Antibody Fv variants against tRNA-(Guanine-N1)-methyltransferase

Target, tRNA-(Guanine-N1)-methyltransferase: MDGITSNLPDTALVTAELAWIEVGRVSDIPPAGARVVQSPHGDIAIFRTAEDEVFAIRNRCPHLGGPLSEGIVHGARVTCPLHNWVIDLASGGATGPDTGCTGTFPVQVEDGSIRLGLRLPVSAV

Starting Fv: VH: EVQLVQSGAEVKKPGSSVKVSCKASGYTFSSHAISWVRQAPGQGLEWMGEIIPIFGRTYYAQKFQGRVTITADESTSTAYMELSSLRSEDTAVYYCARGYEGYSNPYYWGQGTLVTVSS VL: NFMLTQPHSVSESPGKTVTISCTRSSGNILINAVQWYQQRPGSAPTTVIYRDGERPSGVPDRFSGSIDSSSNSASLTISGLKTEDEADYYCQSGESFVRIYVFGGGTKLTVL

A model of the two together, with the target as the first chain:
Amino acid sequence: MDGITSNLPDTALVTAELAWIEVGRVSDIPPAGARVVQSPHGDIAIFRTAEDEVFAIRNRCPHLGGPLSEGIVHGARVTCPLHNWVIDLASGGATGPDTGCTGTFPVQVEDGSIRLGLRLPVSAV
Amino acid sequence: EVQLVQSGAEVKKPGSSVKVSCKASGYTFSSHAISWVRQAPGQGLEWMGEIIPIFGRTYYAQKFQGRVTITADESTSTAYMELSSLRSEDTAVYYCARGYEGYSNPYYWGQGTLVTVSS
Amino acid sequence: NFMLTQPHSVSESPGKTVTISCTRSSGNILINAVQWYQQRPGSAPTTVIYRDGERPSGVPDRFSGSIDSSSNSASLTISGLKTEDEADYYCQSGESFVRIYVFGGGTKLTVL
């Protein structure tokens, strides 16, 4: 199971809340580029489109695991560097004839600051 | 399954260079970064740099910038670390490492390569 | 950059529980994953905890990792301590948006 929201039933998500954690600024990411957060949920690629939209997805192509952060960003999509799979940044899903998806993560931008929504281990202490 | 096998121990003179190899098996070589970590005798672990093989993209720790060169040969599934202008302080065991799936921090470790720099 | 501070040594008797701390000097420890490595003398490091609290296959469940956000620290806990656990232990974490990998200074565990 990838990402904090993937494959979890709704009741599991209700018992754990997202922590919104600042990870950087939009200006830290080149337009049509990405930066990586080495999180407890695995590496997360934070993409900035040429139109300044921001998306967060697991930094792993569903095909053979290539780092999507090294791919070519075009519109709201990224082309995987290994075998040219095209991944939709909003859904994490492969497009066209290819199948598979990578996990997505909630992201918010406020005043140029990027906040990543992570399910952190805050219970059971 | 995932294995990282390094070249044998080396004895070098100050001012020379050393090139350590790390042959990977059990996975698609180009899909994961290989990092290099060293450990001087009686000391802790020190990250030197990494390569992402698909584009030959490298990242180096500031301390080693200018002296270390990390390369990869996809046809042989082998990463290399070359350290130049060797000094006695460079005597250490040099490790290669790879992250877990979808993850860049060290997880799988090579067996280590002792490099001894002595006059 | 940041530092990860560990005690230089800890000791405890067989069958008991030991906890090794790892304190991050700046930045929020919750953001970047913490790994723990065991290194016996003359051997390569092996991963005993990754992603804060996950155990690789083959690592006994008496090894556990935890995070304390209030002290900005991670802990490795070894319960049911065995003489074979005598080793050096290192924590490791990174930074967001940059490729920085930092190891703690290491902790020598002695099993008395």
């Amino acid at each position: 199971m990838d990402g904090i929201t993937s494959n979890l039933p709704d009741t599991a998500l209700v018992t754990a809340e997202l922590a919104w954690i600042e990870v950087g600024r939009v200006s830290d990411i080149p337009p049509a580029g990405a930066r990586v957060v080495q999180s407890p949920h695995g590496d997360i690629a934070i993409f900035r489109t040429a139109e300044d939209e921001v998306f967060a997805i697991r930094n792993r192509c569903p095909h053979l695991g290539g780092p999507l952060s090294e791919g070519i960003v075009h519109g709201a999509r990224v082309t995987c560097p290994l075998h040219n799979w095209v991944i939709d940044l909003a859904s994490g899903g492969a497009t066209g004839p290819d199948t598979g998806c990578t996990g997505t993560f909630p992201v918010q931008v406020e005043d140029g600051s990027i906040r990543l929504g992570l399910r952190l281990p805050v219970s059971a202490v | 399954e995932v294995q990282l096998v390094q070249s044998g121990a080396e004895v070098k003179k100050p001012g020379s260079s050393v090139k350590v190899s790390c042959k990977a098996s059990g996975y698609t070589f180009s899909s994961h970064a290989i990092s290099w970590v060293r450990q001087a005798p009686g000391q802790g672990l020190e990250w030197m740099g990494e390569i992402i093989p698909i584009f030959g993209r490298t990242y180096y720790a500031q301390k080693f910038q200018g002296r270390v060169t990390i390369t990869a040969d996809e046809s042989t599934s082998t990463a290399y670390m070359e350290l130049s202008s060797l000094r006695s302080e460079d005597t250490a065991v040099y490790y290669c490492a790879r992250g877990y799936e979808g993850y860049s921090n060290p997880y799988y470790w090579g067996q280590g390569t002792l490099v001894t720099v002595s006059s | 950059n940041f530092m990860l501070t560990q005690p230089h040594s800890v000791s405890e008797s067989p069958g008991k529980t030991v906890t090794i701390s790892c304190t991050r000097s700046s930045g929020n420890i919750l953001i970047n994953a913490v790994q723990w490595y065991q290194q016996r003398p003359g051997s390569a490091p092996t991963t005993v905890i990754y992603r804060d609290g996950e155990r690789p296959s083959g690592v006994p469940d008496r090894f556990s990792g935890s995070i304390d956000s209030s002290s900005n620290s991670a802990s490795l806990t070894i319960s049911g301590l065995k003489t074979e656990d005598e080793a050096d232990y290192y924590c490791q974490s990174g930074e967001s948006f940059v490729r920085i990998y930092v190891f703690g200074g290491g902790t020598k565990l002695t099993v008395l």

All structures and outcomes here were computed from predicted interfaces, and none was measured.

Design 1 combined H:S104D, H:N105Y and L:S96R (H: and L: mark the binder's heavy and light chains, each numbered sequentially; unprefixed residues are the target's). H:Ser104 had hydrogen-bonded to Gln38 and Asp43, and H:Asn105 to Gln38, while L:Ser96 grazed Val23, Val36 and Val37. The swaps severely compromised predicted affinity. L:Arg96 rested against Val23, but both heavy-chain positions lost their hydrogen bonds, a likely cost. The starting Fv remained the working design.

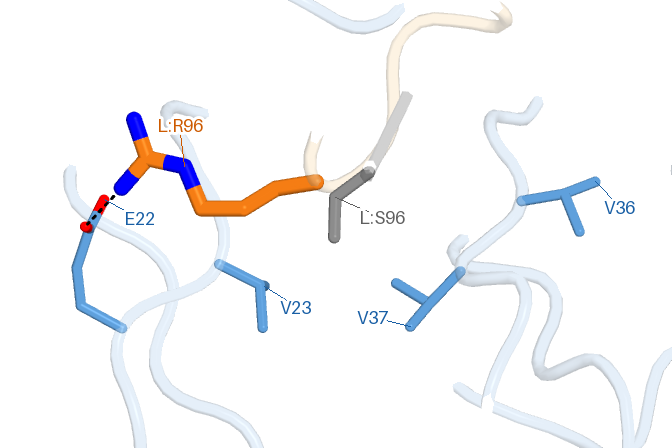
L:S96R near Val23, Val36 and Val37, with the old side chain gray, the new one orange and target residues blue. Each close-up shows one of several predicted models, with close polar atoms joined by dashes; the text follows the consensus of the predictions, so the two can differ.

Design 2 paired L:D52F with L:F97L. L:Asp52 had touched Pro40, and L:Phe97 had sat in a largely hydrophobic pocket including Val23, Ile29, Val37, Ile46 and Ile114. With these swaps, the binder was predicted to bind less tightly. The pose shifted, and although L:Phe52 added contacts, L:Leu97 missed Ile29, Val37, Ile46 and Ile114, perhaps because leucine is shorter.

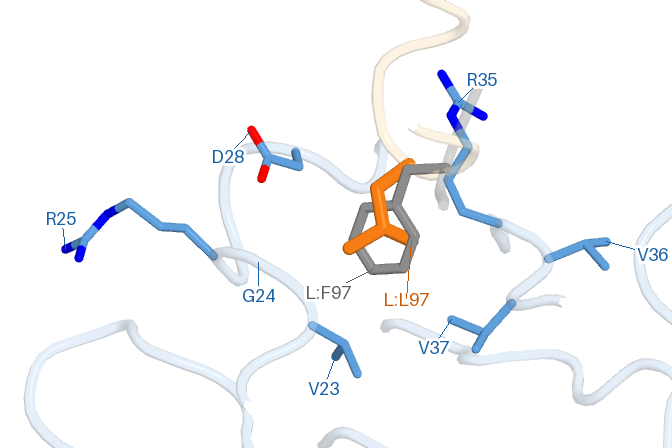
L:F97L near Val23, Asp28 and Arg35.

Design 3 made L:D52G beside Pro40, L:S96I beside Val23 and L:F97Y in the pocket. Modelled binding deteriorated sharply. L:Gly52 lost Pro40, L:Ile96 met Val23 and Val37, and L:Tyr97 left the pocket and bonded to the Glu22 backbone. Its hydroxyl may have been hard to bury, though no swap was isolated.

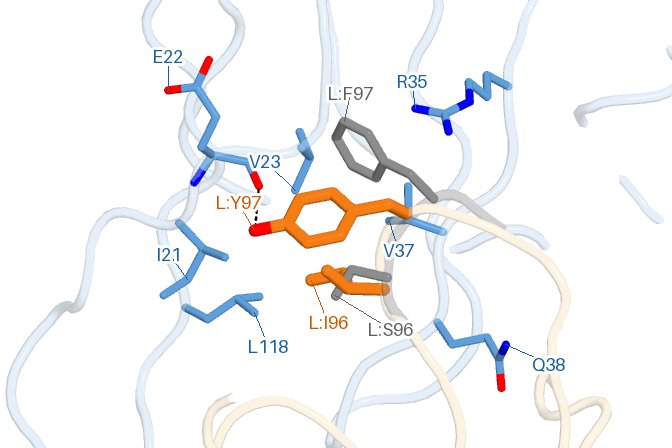
L:F97Y and L:S96I near Glu22, Val23 and Val37, with the old binder laid onto the new pose.

Design 4 introduced L:A33W and L:F97W. L:Ala33 had paired backbones with Gln38 and touched Pro40, while L:Phe97 filled the pocket. With both tryptophans, predicted binding weakened greatly. No reliable pose emerged, so crowding was only a guess at the cause.

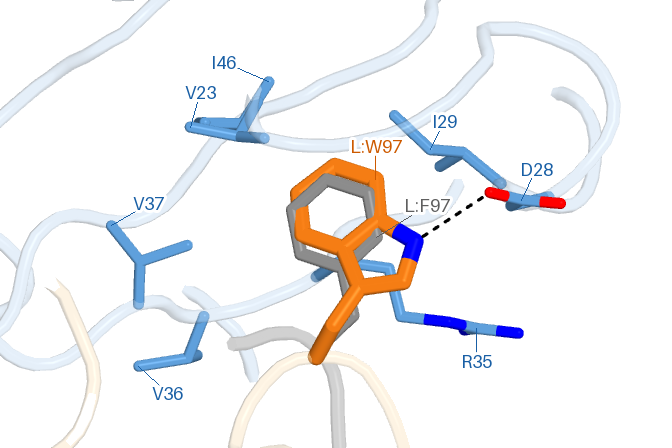
L:F97W near Val23, Ile29 and Ile46.

Design 5 carried H:Y103S alone, removing a ring that lay against Gly42. The swap appeared inconsequential for predicted binding and was not kept. H:Ser103 hydrogen-bonded to Asp43 while H:Ser104 lost its side-chain bonds, possibly an even trade.

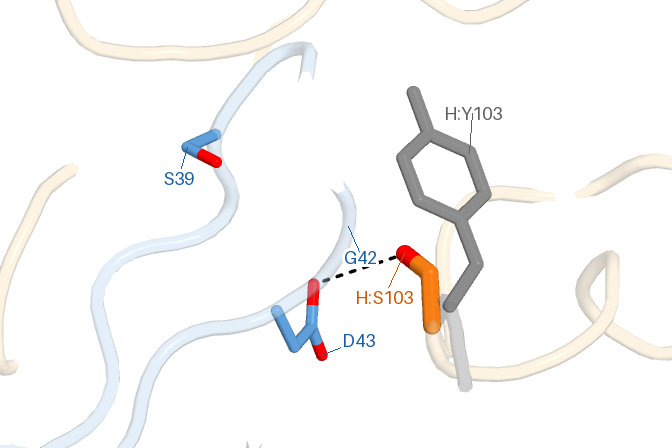
H:Y103S near Ser39, Gly42 and Asp43.

Design 6 combined H:I54V, H:G102D and H:N105Q. H:Ile54 had touched Pro81 and Leu82, H:Gly102 had paired backbones with Asp43, and H:Asn105 had bonded to Gln38. The swaps boosted predicted affinity, and this became the working design. H:Asp102 kept the backbone bond, lay against Arg58 and Arg60, and formed a salt bridge with Arg58. H:Val54 added Glu70, H:Gln105 leaned on Gln38, and L:Arg99 gained a salt bridge to Asp43. An acid plausibly suited the target's arginines, but the credit belonged to the set.

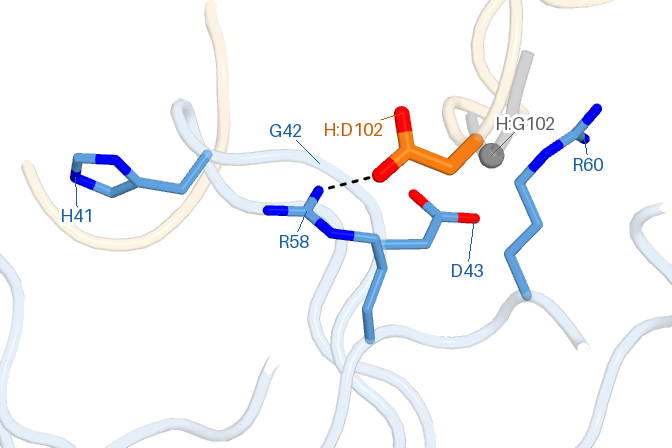
H:G102D near Asp43, Arg58 and Arg60.

Design 7 tried H:S104K and L:I31Q, where serine had bonded to Gln38 and Asp43 and isoleucine had touched Ile21. With these, the binder was expected to bind far less tightly than design 6. H:Lys104 formed a salt bridge with Asp43, and L:Gln31 bonded to the Glu22 backbone. Those gains apparently could not offset losing the serine's bonds and some packing at Glu70 and Pro81.

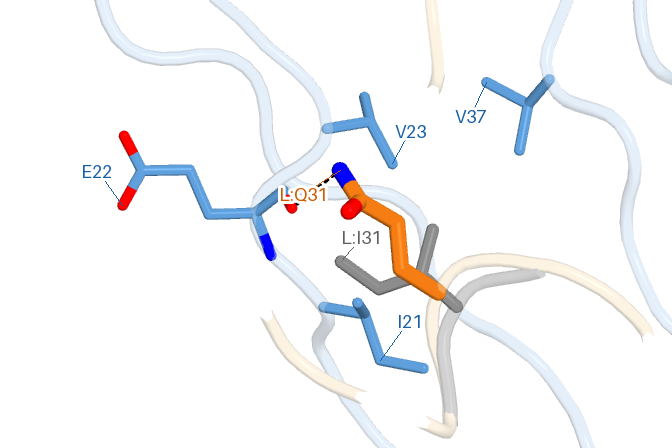
L:I31Q near Ile21, Glu22 and Val23.

Design 8 made L:R51W at a residue resting on Pro40. Computed binding remained comparable. The tryptophan covered Pro40, His41 and Gly42, but H:Tyr103 lost contacts along that same stretch, suggesting that the rings competed.

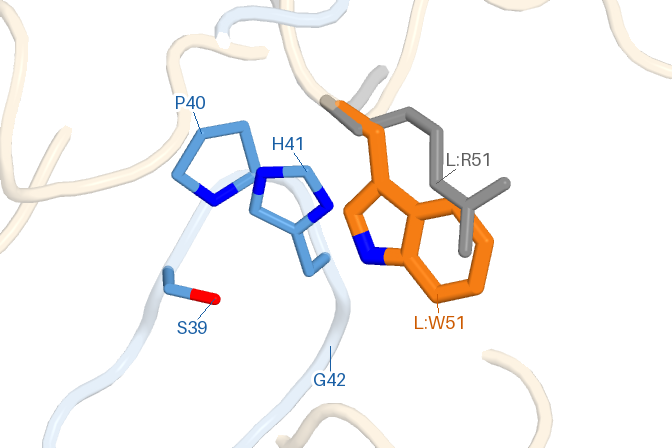
L:R51W near Pro40, His41 and Gly42.

Design 9 paired H:Y103R with L:L30N. H:Tyr103 had lain along Pro40 to Gly42, bonding to their backbone, and L:Leu30 had brushed Ile21, Pro40 and Leu120. With this pair, predicted binding weakened markedly. H:Arg103 kept only the Pro40 bond and Gly42 contact, and L:Asn30 met Leu120. Losses elsewhere, of packing at Glu70 and the L:Arg99 salt bridge, may have contributed.

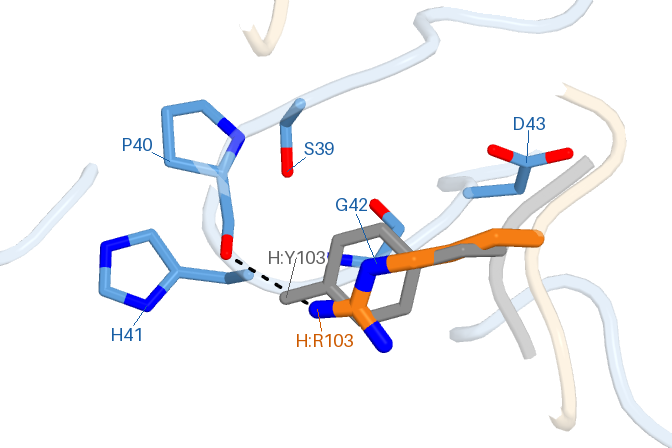
H:Y103R near Pro40, His41 and Gly42.

Design 10 used L:S96G to remove a side chain touching Val23. The swap appeared neutral for modelled binding. Glycine only skimmed Val36 and H:Tyr103 lost contacts, but L:Ile31 gained Val23, Val37 and Leu118, perhaps compensating.

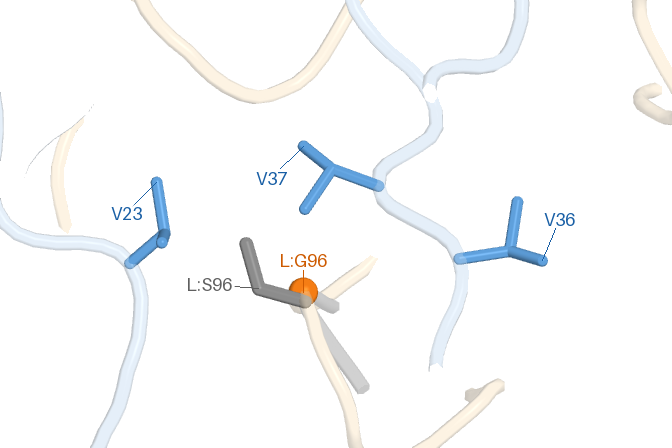
L:S96G near Val23, Val36 and Val37.

Design 11 applied H:F55R to design 6, replacing a ring that lay against Glu70 and Pro81. The mutation raised predicted affinity and joined the working design. Arginine kept both contacts and added a hydrogen bond to the Glu70 backbone, while H:Val54 reached Pro67 and the L:Arg99 salt bridge lapsed. A long, positive hydrogen-bond donor probably suited this acidic spot better than a nonpolar ring.

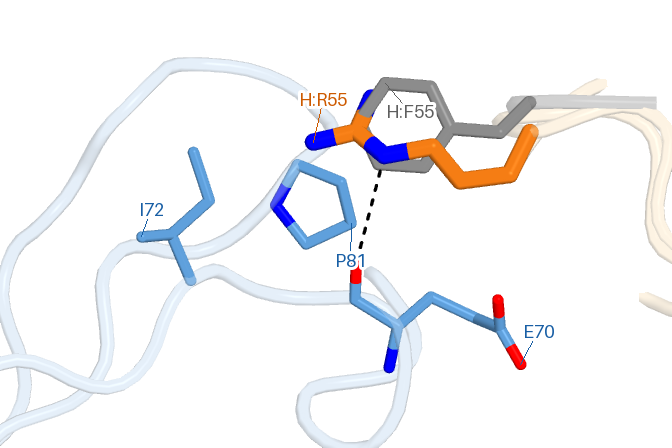
H:F55R near Glu70, Ile72 and Pro81.

Design 12 combined H:S104D, H:Q105H and L:N28L. H:Ser104 had bonded to Gln38 and Asp43, H:Gln105 had touched Gln38, and L:Asn28 had grazed Ile21. With these, the binder was predicted to bind about as tightly as design 11. H:His105 stayed on Gln38, and L:Leu28 found no lasting partner. H:Asp104 sat near the like-charged Asp43 but, unlike in design 1, kept its backbone bond and formed a salt bridge with Arg60, which may have balanced the repulsion.

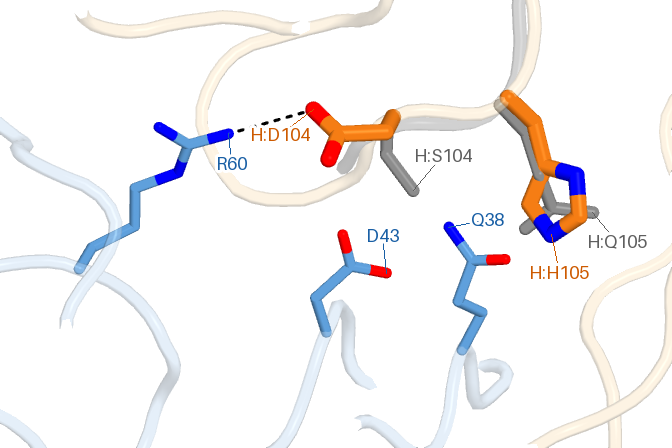
H:S104D and H:Q105H near Gln38, Asp43 and Arg60.

Design 13 paired H:Y103H with L:F97Q. The tyrosine had bonded to the Pro40 backbone and touched Gly42, and the phenylalanine had occupied the pocket. Predicted binding afterwards stayed comparable. H:His103 bonded to the Ser39 backbone and kept Gly42, while L:Gln97 merely brushed Arg35. The contacts did not explain why vacating the pocket cost so little.

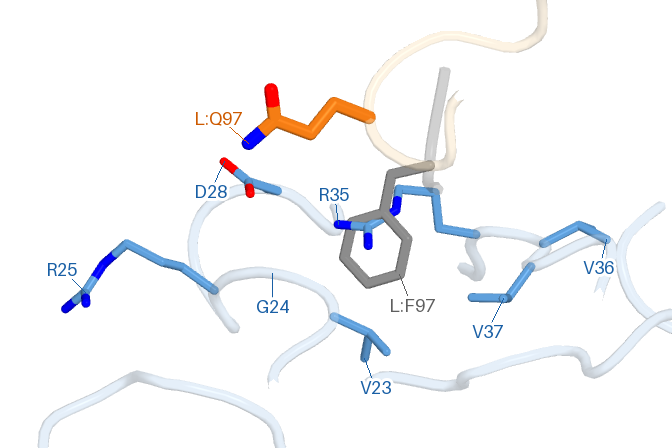
L:F97Q near Val23, Arg35 and Val37.

Design 14 made H:I52F and L:L30I, at residues touching Glu70 and Leu120 respectively. With both, computed binding held steady. H:Phe52 added Pro67 and H:Tyr59 bonded to Glu70, but H:Val54 lost Glu70 and L:Ile30 lost Leu120, so the changes may have cancelled.

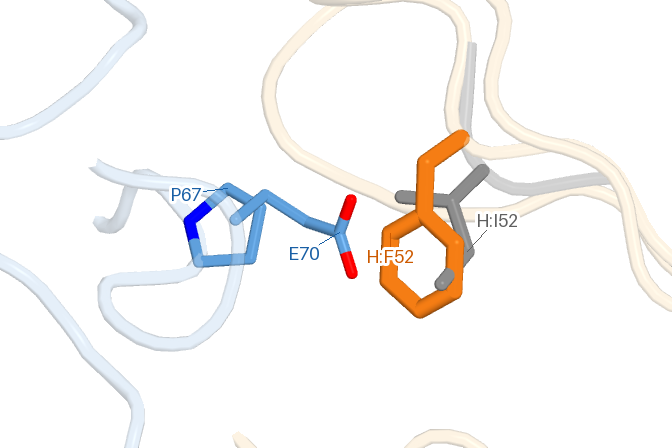
H:I52F near Pro67 and Glu70.

Design 15 added H:S30L and H:Y103S to design 11. H:Ser30 had scarcely reached Pro67 and Leu82, and H:Tyr103 had engaged Pro40 and Gly42. The pair appeared beneficial to predicted binding and was carried forward. H:Leu30 settled against Leu82, H:Ser103 made only faint contact, and the L:Arg99 salt bridge returned. Leucine meeting leucine was a plausible hydrophobic gain, although neither swap was tested alone in this background.

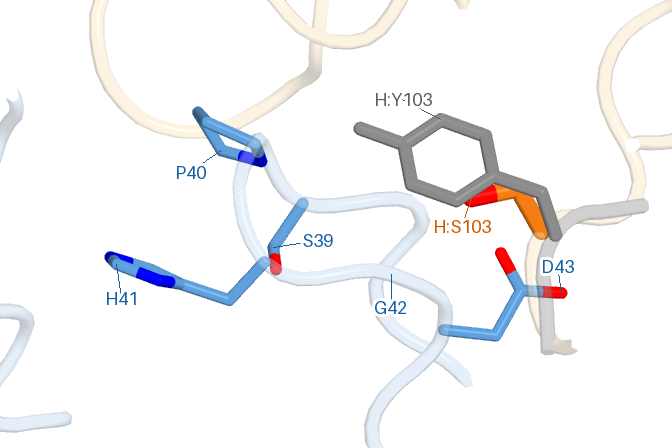
H:Y103S near Pro40, Gly42 and Asp43.

Design 16 tried H:R57T and H:Q105N. H:Arg57 had formed a salt bridge with Glu70, and H:Gln105 had rested on Gln38. The swaps spared predicted affinity, leaving the working design unchanged. H:Asn105 hardly reached Gln38, while H:Thr57 hydrogen-bonded to Glu70, perhaps standing in for the salt bridge.

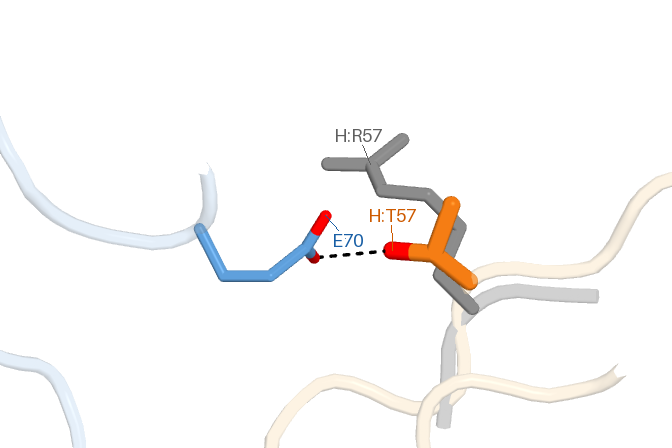
H:R57T near Glu70.

Design 15 was the best overall, with a confidently modelled interface and predicted binding far better than the start. It carried H:S30L, H:I54V, H:F55R, H:G102D, H:Y103S and H:N105Q.

Its sequence: VH: EVQLVQSGAEVKKPGSSVKVSCKASGYTFLSHAISWVRQAPGQGLEWMGEIIPVRGRTYYAQKFQGRVTITADESTSTAYMELSSLRSEDTAVYYCARGYEDSSQPYYWGQGTLVTVSS VL: NFMLTQPHSVSESPGKTVTISCTRSSGNILINAVQWYQQRPGSAPTTVIYRDGERPSGVPDRFSGSIDSSSNSASLTISGLKTEDEADYYCQSGESFVRIYVFGGGTKLTVL

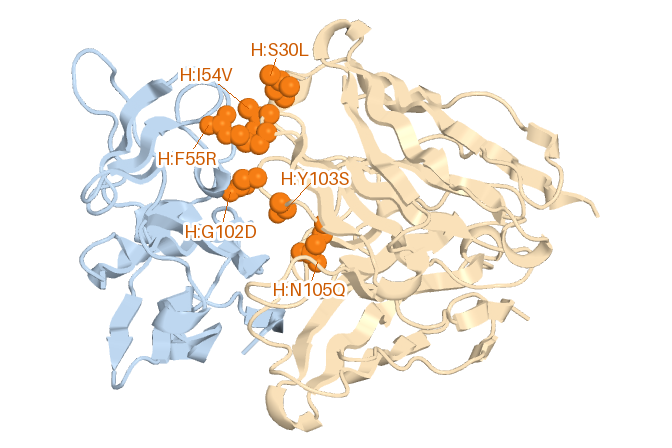
The whole final complex, with the target pale blue, the binder pale orange and side chains that differ from the start as orange spheres.

The predictions favored matching the target's charges: arginine at H:55 beside Glu70, the only gain isolated to one swap, and, as part of a set, aspartate at H:102 beside Arg58 and Arg60. They also favored designs with aliphatic residues at H:30 and H:54 against the Pro81 and Leu82 patch. Glu70 accepted either arginine or threonine at H:57, and serine at H:104 linked Gln38 and Asp43. H:103 tolerated tyrosine, histidine or serine, and H:105 glutamine, histidine or asparagine.

On the light chain, the favored design kept a small L:Ala33 along the Gln38 backbone and L:Phe97 in the hydrophobic pocket, although the glutamine variant left the need for that ring in doubt. The predictions disfavored designs with leucine or larger rings at L:97, tryptophan at L:33, tyrosine at H:105, arginine at H:103 or lysine at H:104, each seen only alongside other swaps. New contacts generally brought no predicted benefit when they displaced a neighbor's.